Student: What are the starting sequences, and how does the design sit? I have these.

The target, the copper chaperone PCu(A)C from Pseudomonadota: MNLRSPSLATLALLLSSAALAHDYRAGDIRIDHPYARATVAGQTSGSAYFTMENTGRQGDALIAVQSPAAKSAEIHTMSMTADHVMRMREVDSIELKAQETVKMLPGEGYHIMLIGLTAPLKAGDKLPLALTFRKAGKANVTVAVEAGKAGAAEAKPNEHHQH

The starting minibinder, 91 residues long: QVNLDPKNYEYKMPKNLFKPGEKESQKLLNELIDMFLGLEFDPQDLFYLIQFIEKIKKMSEKERIKALKEFLKLYKEFYKEKIEEKKRRQQ

A model of the two together, with the target as the first chain:
């Protein structure tokens, strides 16, 4: 038995930690860069964002979201008119056509609303999020809470995709 | 995103919400709204702003002014780094 084998496993674990797992999968659905923002004092709701890519040949849909960090998680869409009328609504699903990518960002479009947070979200926190897809089934992802530092949303493609 | 079912919320940012004698609270509210819109709005913050606006509608003018000043202070501190970053990029 080689005495150096434990050292190689330890090194591999360290390299894995440095890489940080950013990608998740459920069947043909790839889920990329799940993040949330830190809450401001007094906020009891938060929002979460991620990118979904359907790499398969058949349509699918995100149909449910859950987290122990909140009383409920809802799929929402939002838009804003030029005269500042906000339109926000809960939707039952986000459809994912074959080969389609849906990217969630702050502002207009889809987001996950975390309603009734059990605790404030602080920069550096991680929280679990369970996603349910119509075909692909369930995926558990870890959401990274973004600091108030320099917009982690812009920083998520940090360093120009040097991987 | 075609879904015919659930709740639809339309909310117009209320630039003329309070009575004519309540100019200070309306001025502070307008400053708050402009700040949120200028920071490339985030659904989390807009949702909280709407809840806050609906809460202060029920307050006296004195209570509103206090609540608005505290809310503005809180968000200016929270967004302090984003504001400074935007200044650096605009040079």
């Amino acid at each position: 038995m080689n005495l150096r084998s434990p050292s190689l496993a330890t090194l591999a674990l360290l390299l894995s930690s440095a890489a940080l797992a950013h990608d998740y999968r459920a069947g043909d659905i790839r889920i990329d860069h799940p993040y949330a923002r830190a809450t401001v004092a007094g906020q009891t709701s938060g929002s979460a964002y991620f990118t979904m890519e359907n790499t398969g040949r058949q349509g699918d849909a995100l149909i449910a979201v859950q987290s122990p960090a909140a009383k409920s998680a809802e799929i929402h869409t939002m838009s804003m008119t030029a005269d500042h009328v906000m339109r926000m609504r809960e939707v039952d699903s986000i459809e994912l056509k074959a080969q389609e990518t849906v990217k969630m960002l702050p502002g207009e479009g889809y987001h996950i609303m975390l309603i009734g947070l059990t605790a404030p979200l602080k920069a550096g926190d991680k929280l679990p999020l369970a996603l349910t897809f119509r075909k692909a089934g369930k995926a558990n992802v870890t959401v990274a809470v973004e600091a108030g530092k320099a917009g982690a949303a812009e920083a998520k493609p940090n360093e120009h995709h040097q991987h | 995103q075609v879904n015919l079912d659930p709740k639809n919320y339309e909310y117009k940012m209320p630039k003329n919400l309070f009575k004519p004698g309540e100019k200070e609270s309306q001025k502070l509210l307008n400053e708050l709204i402009d700040m949120f819109l200028g920071l490339e709005f985030d659904p989390q913050d807009l949702f909280y702003l709407i809840q806050f606006i609906e809460k202060i509608k029920k307050m006296s003018e004195k209570e509103r002014i206090k609540a608005l000043k505290e809310f503005l202070k809180l968000y200016k501190e929270f967004y302090k780094e984003k504001i400074e970053e935007k200044k650096r990029r605009q040079q």

Tutor: All the structures and binding outcomes here are computed, not measured. The binder's strand, around Tyr9 and Tyr11, pairs with the target strand carrying Met86 and Met88. Its second helix sets Pro43, Leu46 and Phe47 against target methionines, while the preceding Asp42 forms a salt bridge with target Arg37. Its third helix covers the target loop around Val40.

Student: Taking that as the working design, what does Lys7Asn + Leu74Val do?

Tutor: Predicted affinity stays about the same. Binder position 7, in a loop, only grazes target Arg89 and Glu90 with either side chain. In the third helix, the shorter valine gives up most of leucine's packing against target Val40 and Ala41, which suggests that this contact is dispensable.

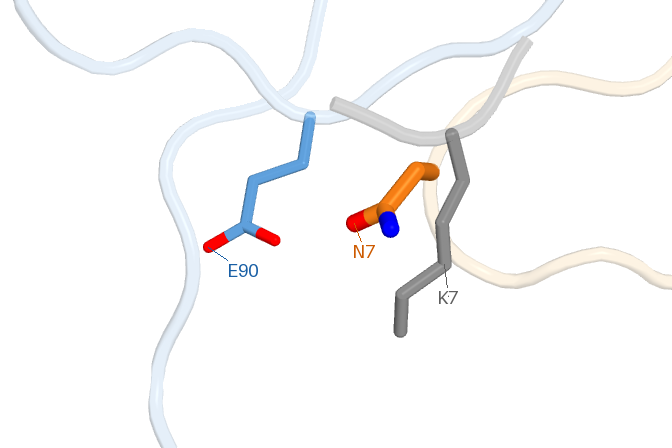
Lys7Asn beside target Glu90, with the old side chain gray, the new one orange and target residues blue. Throughout, dashed lines are the polar contacts of just the one model drawn; the text goes by what most predictions agree on, which may be fewer bonds.

Student: What about Gln44Gly + Tyr48Phe, in the second helix?

Tutor: Again, predicted affinity hardly moves. Glycine loses the glutamine's side-chain hydrogen bonds, but its backbone bonds to target Gln43 and Ser45. Binder Phe48 lies against target Gly42 and Gln43, as tyrosine does, and reaches Val40, so the ring seems to serve without its hydroxyl.

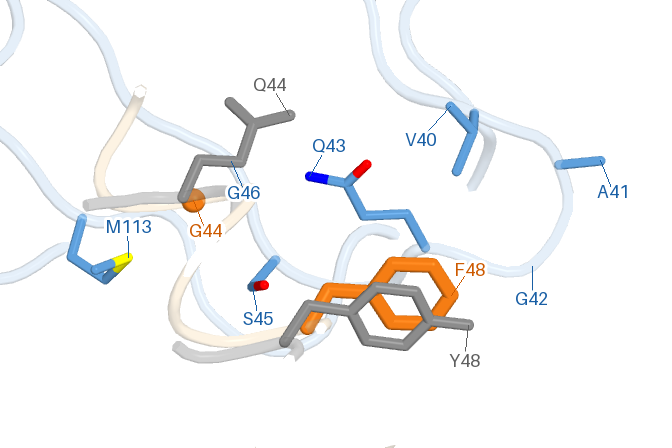
Gln44Gly + Tyr48Phe with target Val40, Gly42, Gln43 and Ser45.

Student: And Asp42Ser + Asp45Glu?

Tutor: Predicted affinity decreases. Serine loses the aspartate's salt bridge to target Arg37 and hydrogen bond to Tyr49. Binder Glu45 still pairs with target Arg37 but lets go of Gln43. The binder shifts, and its Gln44 loses hydrogen bonds too. The short acids probably help position this helix, though their roles aren't separated here.

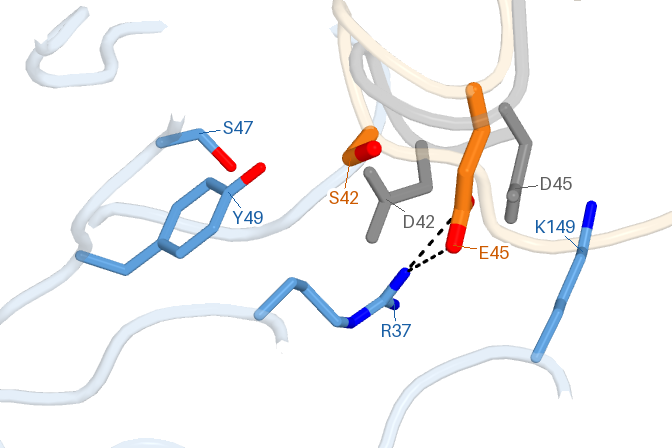
Asp42Ser + Asp45Glu near target Arg37, Ser47 and Tyr49, with the old binder laid onto the new pose.

Student: How does Leu37Ile fare?

Tutor: It leaves predicted affinity essentially unchanged. Both side chains reach from the binder's first helix to target His84, so this hydrophobic contact appears to tolerate different branching.

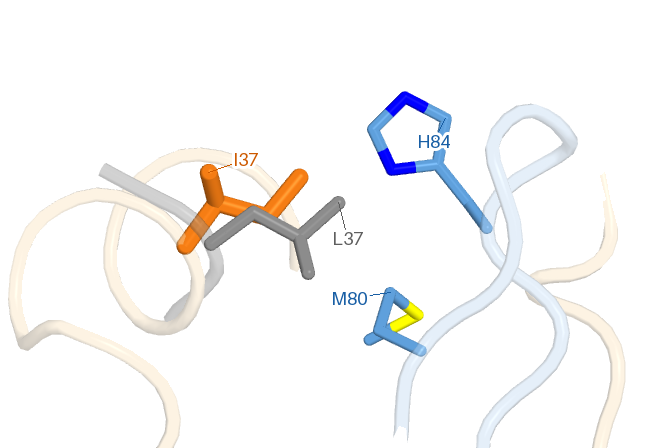
Leu37Ile beside target Met80 and His84.

Student: What happens with Lys7Tyr + Phe78His?

Tutor: Predicted affinity holds steady. Binder Tyr7 gains packing against target His76 and Ile115 and a backbone hydrogen bond with Glu90. In the third helix, His78 keeps phenylalanine's contacts with target Ala38 and Val40, loses Thr39 and bonds to the Ala38 backbone. New contacts need not bring a net benefit.

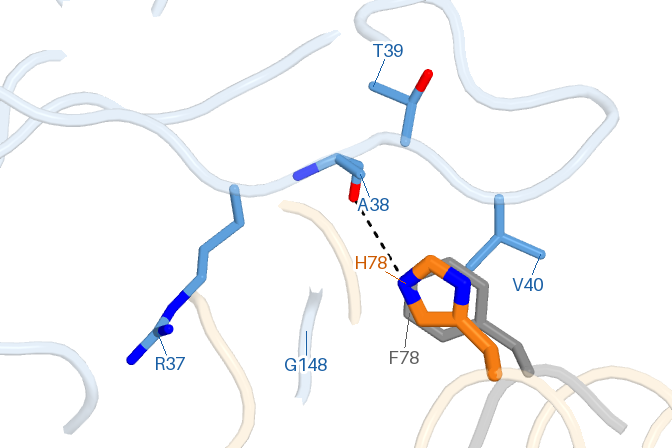
Phe78His with target Ala38, Thr39 and Val40.

Student: What does Tyr75Phe + Tyr79Glu do in the third helix?

Tutor: This pair decreases predicted affinity. The tyrosines hydrogen-bond to target Gln43 and Arg37 respectively, and the first also touches target Val40. Neither replacement holds a lasting contact, and the binder shifts. Hydroxyls at the end of long, rigid side chains may help seat this helix.

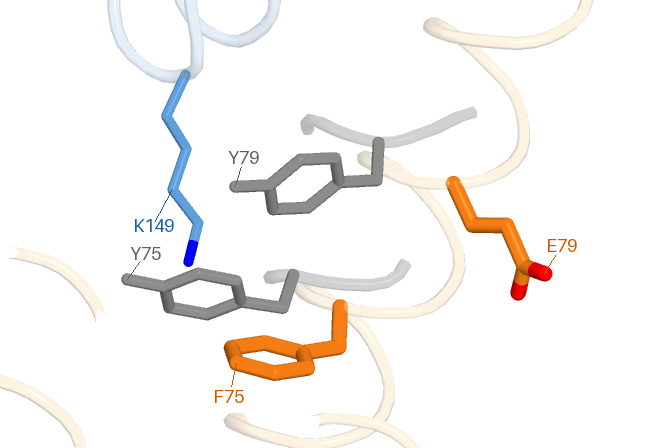
Tyr75Phe + Tyr79Glu near target Lys149, with the old binder laid onto the new pose.

Student: And Glu10Tyr + Tyr48Ile?

Tutor: Predicted affinity decreases sharply, and the mutant cannot be placed reliably on the target. It removes the strand's acid that pairs with target Arg87, and the ring that lies against target Gly42 and Gln43. Either loss could be responsible.

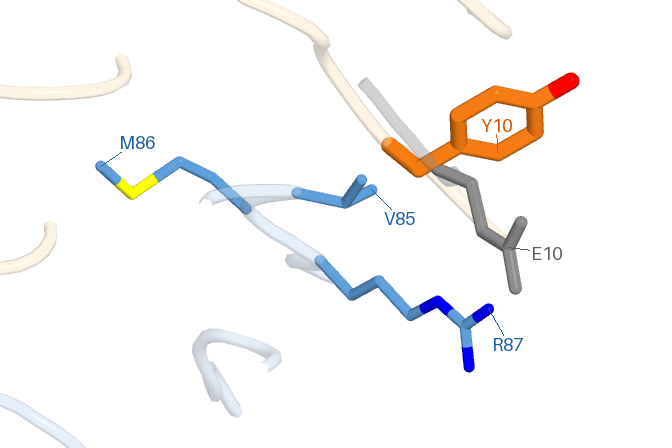
Glu10Tyr with target Val85, Met86 and Arg87.

Student: How about Asn8Glu + Phe78Lys?

Tutor: Predicted affinity increases, and this mutant replaces the start as the working design. In the strand, Glu8 rests against target Arg89, which asparagine only brushes, and their opposite charges may help. Binder Lys78 keeps contact with target Val40 and adds a hydrogen bond to the Ala38 backbone. Histidine makes that bond too without a gain, so the bond alone is an incomplete explanation.

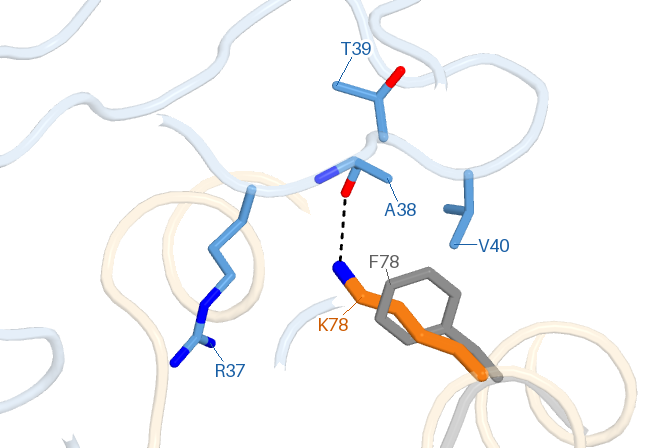
Phe78Lys with target Arg37, Ala38, Thr39 and Val40.

Student: From there, what does Glu40Asp + Tyr48Arg do?

Tutor: There is a large decrease in predicted affinity, with no dependable bound arrangement. Binder Glu40, in a loop, has no lasting contact to lose. Binder Tyr48, however, lies over target Val40, Gly42 and Gln43 and bonds to the loop's backbone. Exchanging that ring for a flexible, charged chain is the likelier cause.

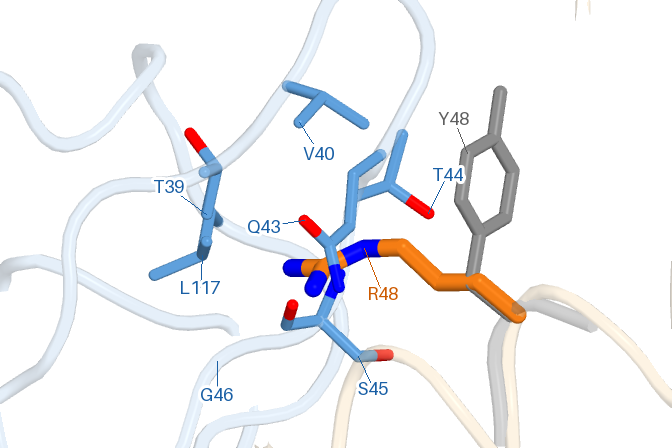
Tyr48Arg near target Val40, Gln43 and Ser45, with the mutant laid onto the earlier design's pose.

Student: And Leu37Asn + Tyr48Leu?

Tutor: Predicted affinity again decreases steeply, and the placement is uncertain. A polar group replaces the leucine against target His84, and binder position 48 loses its ring. Isoleucine, arginine and leucine there all accompany large losses, whereas phenylalanine is tolerated. That suggests the target loop around Gly42 prefers a flat aromatic face, although each mutant carries another replacement.

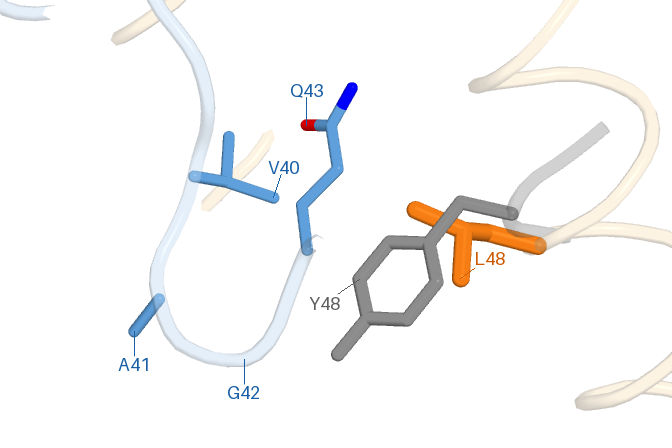
Tyr48Leu with target Val40, Ala41, Gly42 and Gln43.

Student: What does Glu8Asp do alone?

Tutor: Predicted affinity is about level, so the working design keeps Glu8. Both acids rest against target Arg89, and their length seems to matter little.

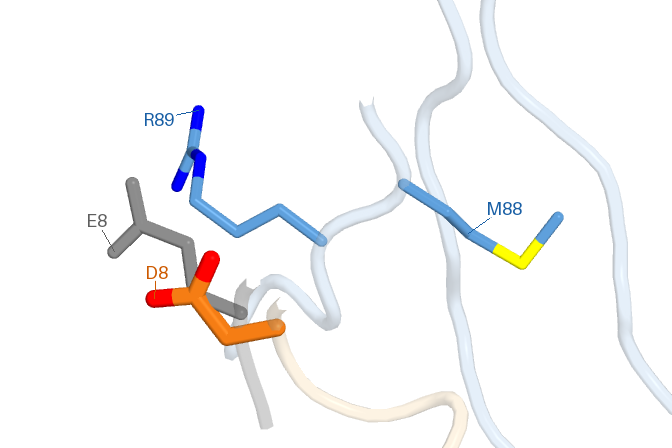
Glu8Asp beside target Met88 and Arg89.

Student: And next door, Tyr9Leu?

Tutor: This replacement increases predicted affinity and joins the working design. Leucine keeps the backbone hydrogen bond with target Met88 and the packing against Met86, but drops tyrosine's packing against Met88. Nearby, binder Pro6 now meets target His76 and Ile115, and binder Lys7 meets target Glu74, while binder Glu8 loosens from target Arg89. The smaller side chain may let the neighboring segment settle closer.

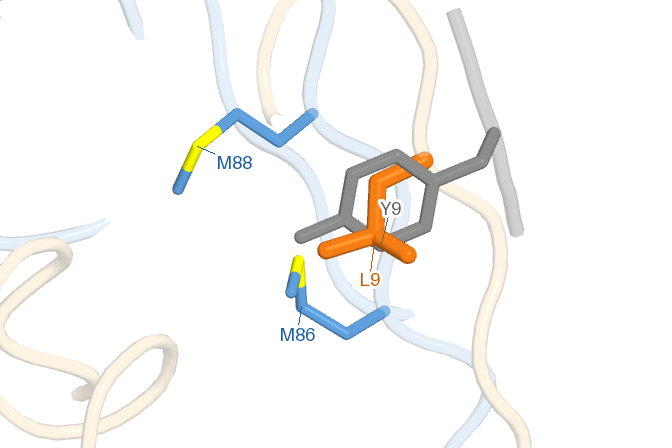
Tyr9Leu with target Met86 and Met88.

Student: What about Met13His + Leu37Asn?

Tutor: Predicted affinity decreases. Binder Met13, just past the strand, holds target His84 through packing and a backbone hydrogen bond, while binder Leu37 touches target Met80 and His84. Neither polar replacement keeps those contacts, so this patch seems to favor hydrophobic partners. The loss is milder than with Leu37Asn + Tyr48Leu, which again points to the ring at 48, though the backgrounds differ.

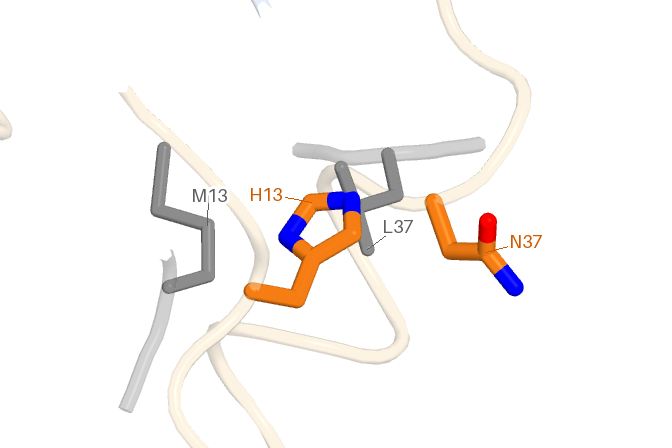
Met13His + Leu37Asn, with the old binder laid onto the new pose and no target residue close enough to draw.

Student: How does Tyr11His + Glu81Phe come out?

Tutor: Predicted affinity decreases greatly, and no trustworthy complex emerges. Binder Tyr11 pairs with target Met86 through its backbone, which histidine could also do. Binder Glu81, in the third helix, lies against target Lys149, and phenylalanine removes that charge match. These contacts don't readily explain so large a loss.

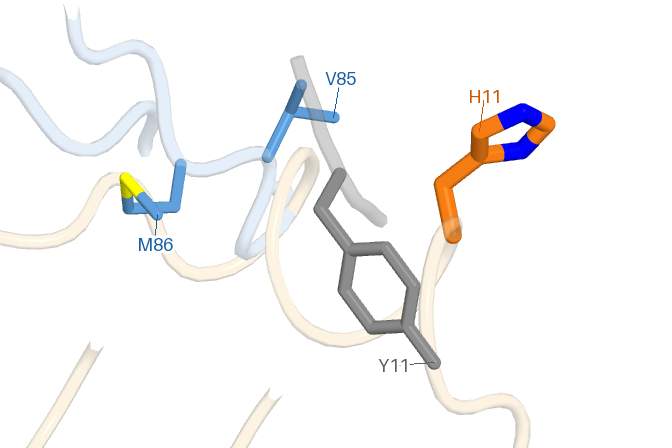
Tyr11His near target Val85 and Met86, with the mutant laid onto the earlier design's pose.

Student: And Phe47His + Lys78Leu?

Tutor: The decrease in predicted affinity is large. Binder Phe47 sits against target Ser45 and Met113, whereas histidine puts a more polar ring against Met88 and Met113, probably a poor match for methionines. Binder Leu78 still touches target Val40 but cannot make lysine's hydrogen bond to Ala38. Both replacements may contribute.

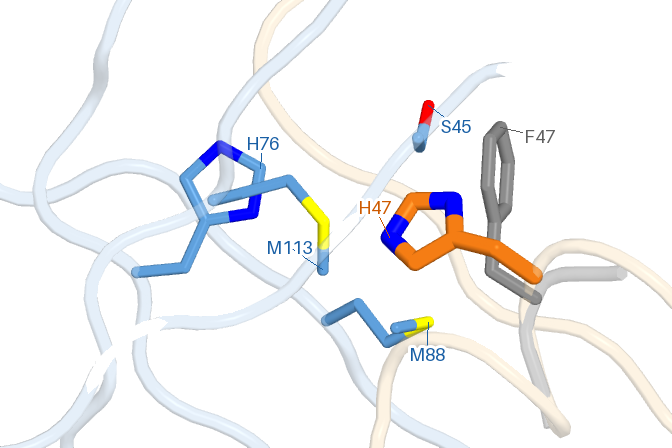
Phe47His with target Ser45, His76, Met88 and Met113.

Student: What does Glu8Asn + Gln44Ala do?

Tutor: Predicted affinity increases, and both enter the working design. Binder position 8 returns to asparagine, only skimming the target before and after. Binder Ala44 gives up glutamine's side-chain hydrogen bonds but nestles against target Ser45, Gly46 and Met113, with its backbone bonding to Gln43 and Ser47. A methyl group may fit here snugly while offering packing that glycine lacks, though no mutant isolates it.

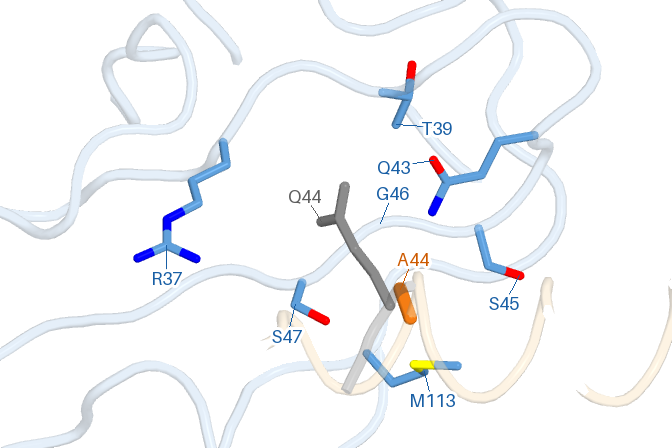
Gln44Ala with target Gln43, Ser45, Gly46, Ser47 and Met113.

Student: How about Phe41Val + Lys82Gln?

Tutor: The pair increases predicted affinity and is carried forward. In the binder's loop, Val41 keeps the backbone hydrogen bond with target Gly107 but loses phenylalanine's packing against Met78. In the third helix, Gln82 brushes target Arg37, where lysine has no lasting contact. Removing a positive charge near that arginine might help, but the contacts give no clear explanation.

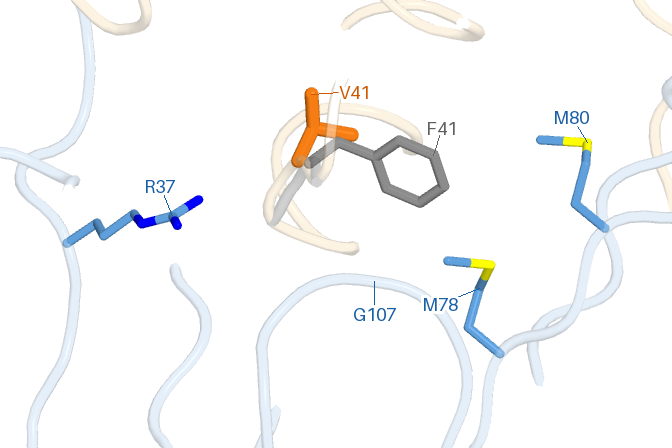
Phe41Val with target Arg37, Met78, Met80 and Gly107.

Student: And Val41Tyr + Glu85Tyr?

Tutor: Predicted affinity shows no real change, so the working design stands. Binder Tyr41 keeps the backbone bond and adds packing against target Met78 and Gly107, while binder position 85 stays clear of the target either way. A ring at 41 appears unnecessary.

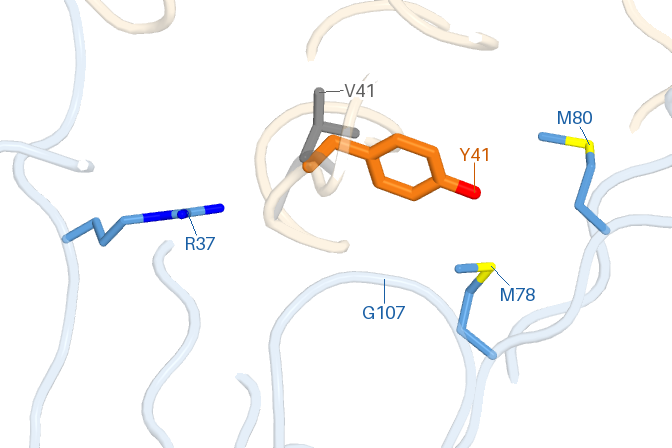
Val41Tyr with target Arg37, Met78, Met80 and Gly107.

Student: Which design comes out best overall?

Tutor: The one carrying Tyr9Leu + Phe41Val + Gln44Ala + Phe78Lys + Lys82Gln. Its predicted affinity is far above that of the start, and its interface is modelled with confidence.

Its sequence is: QVNLDPKNLEYKMPKNLFKPGEKESQKLLNELIDMFLGLEVDPADLFYLIQFIEKIKKMSEKERIKALKEFLKLYKEKYKEQIEEKKRRQQ

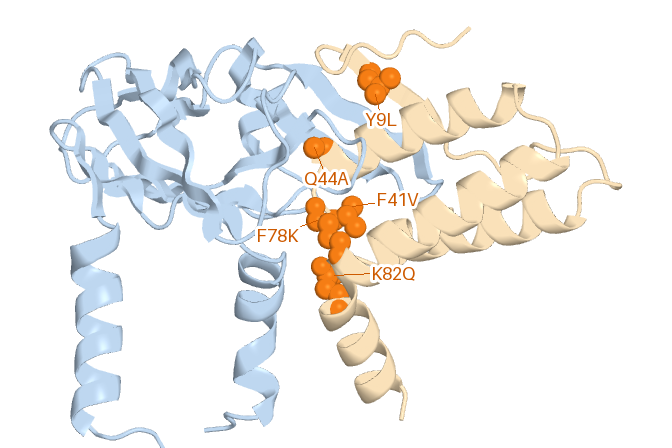
The whole final complex, with the target pale blue, the binder pale orange and side chains that differ from the start as orange spheres.

Student: So what does this target want from a binder?

Tutor: The predictions favor backbone pairing along target His84 to Glu90, with leucine rather than tyrosine at binder position 9. The best design also keeps Tyr11 in that strand and Glu10 opposite target Arg87. Hydrophobic side chains at binder positions 13 and 37 appear to suit target His84, and binder Pro43, Leu46 and Phe47 cover the target's methionines.

Around the second helix, they favor short acids at binder positions 42 and 45 near target Arg37 and Gln43, a compact alanine at 44, and an aromatic ring at 48 against the target's Val40 to Gln43 loop. In the third helix, they favor keeping Tyr75, Tyr79 and Glu81, with Lys78 reaching the backbone of target Ala38.

They disfavor nonaromatic residues at binder position 48, polar replacements at 13, 37 and 47, and stripping away the polar partners of target Arg37. Most of these preferences are inferred from paired replacements, so they are less certain for any single position than the one for Leu9.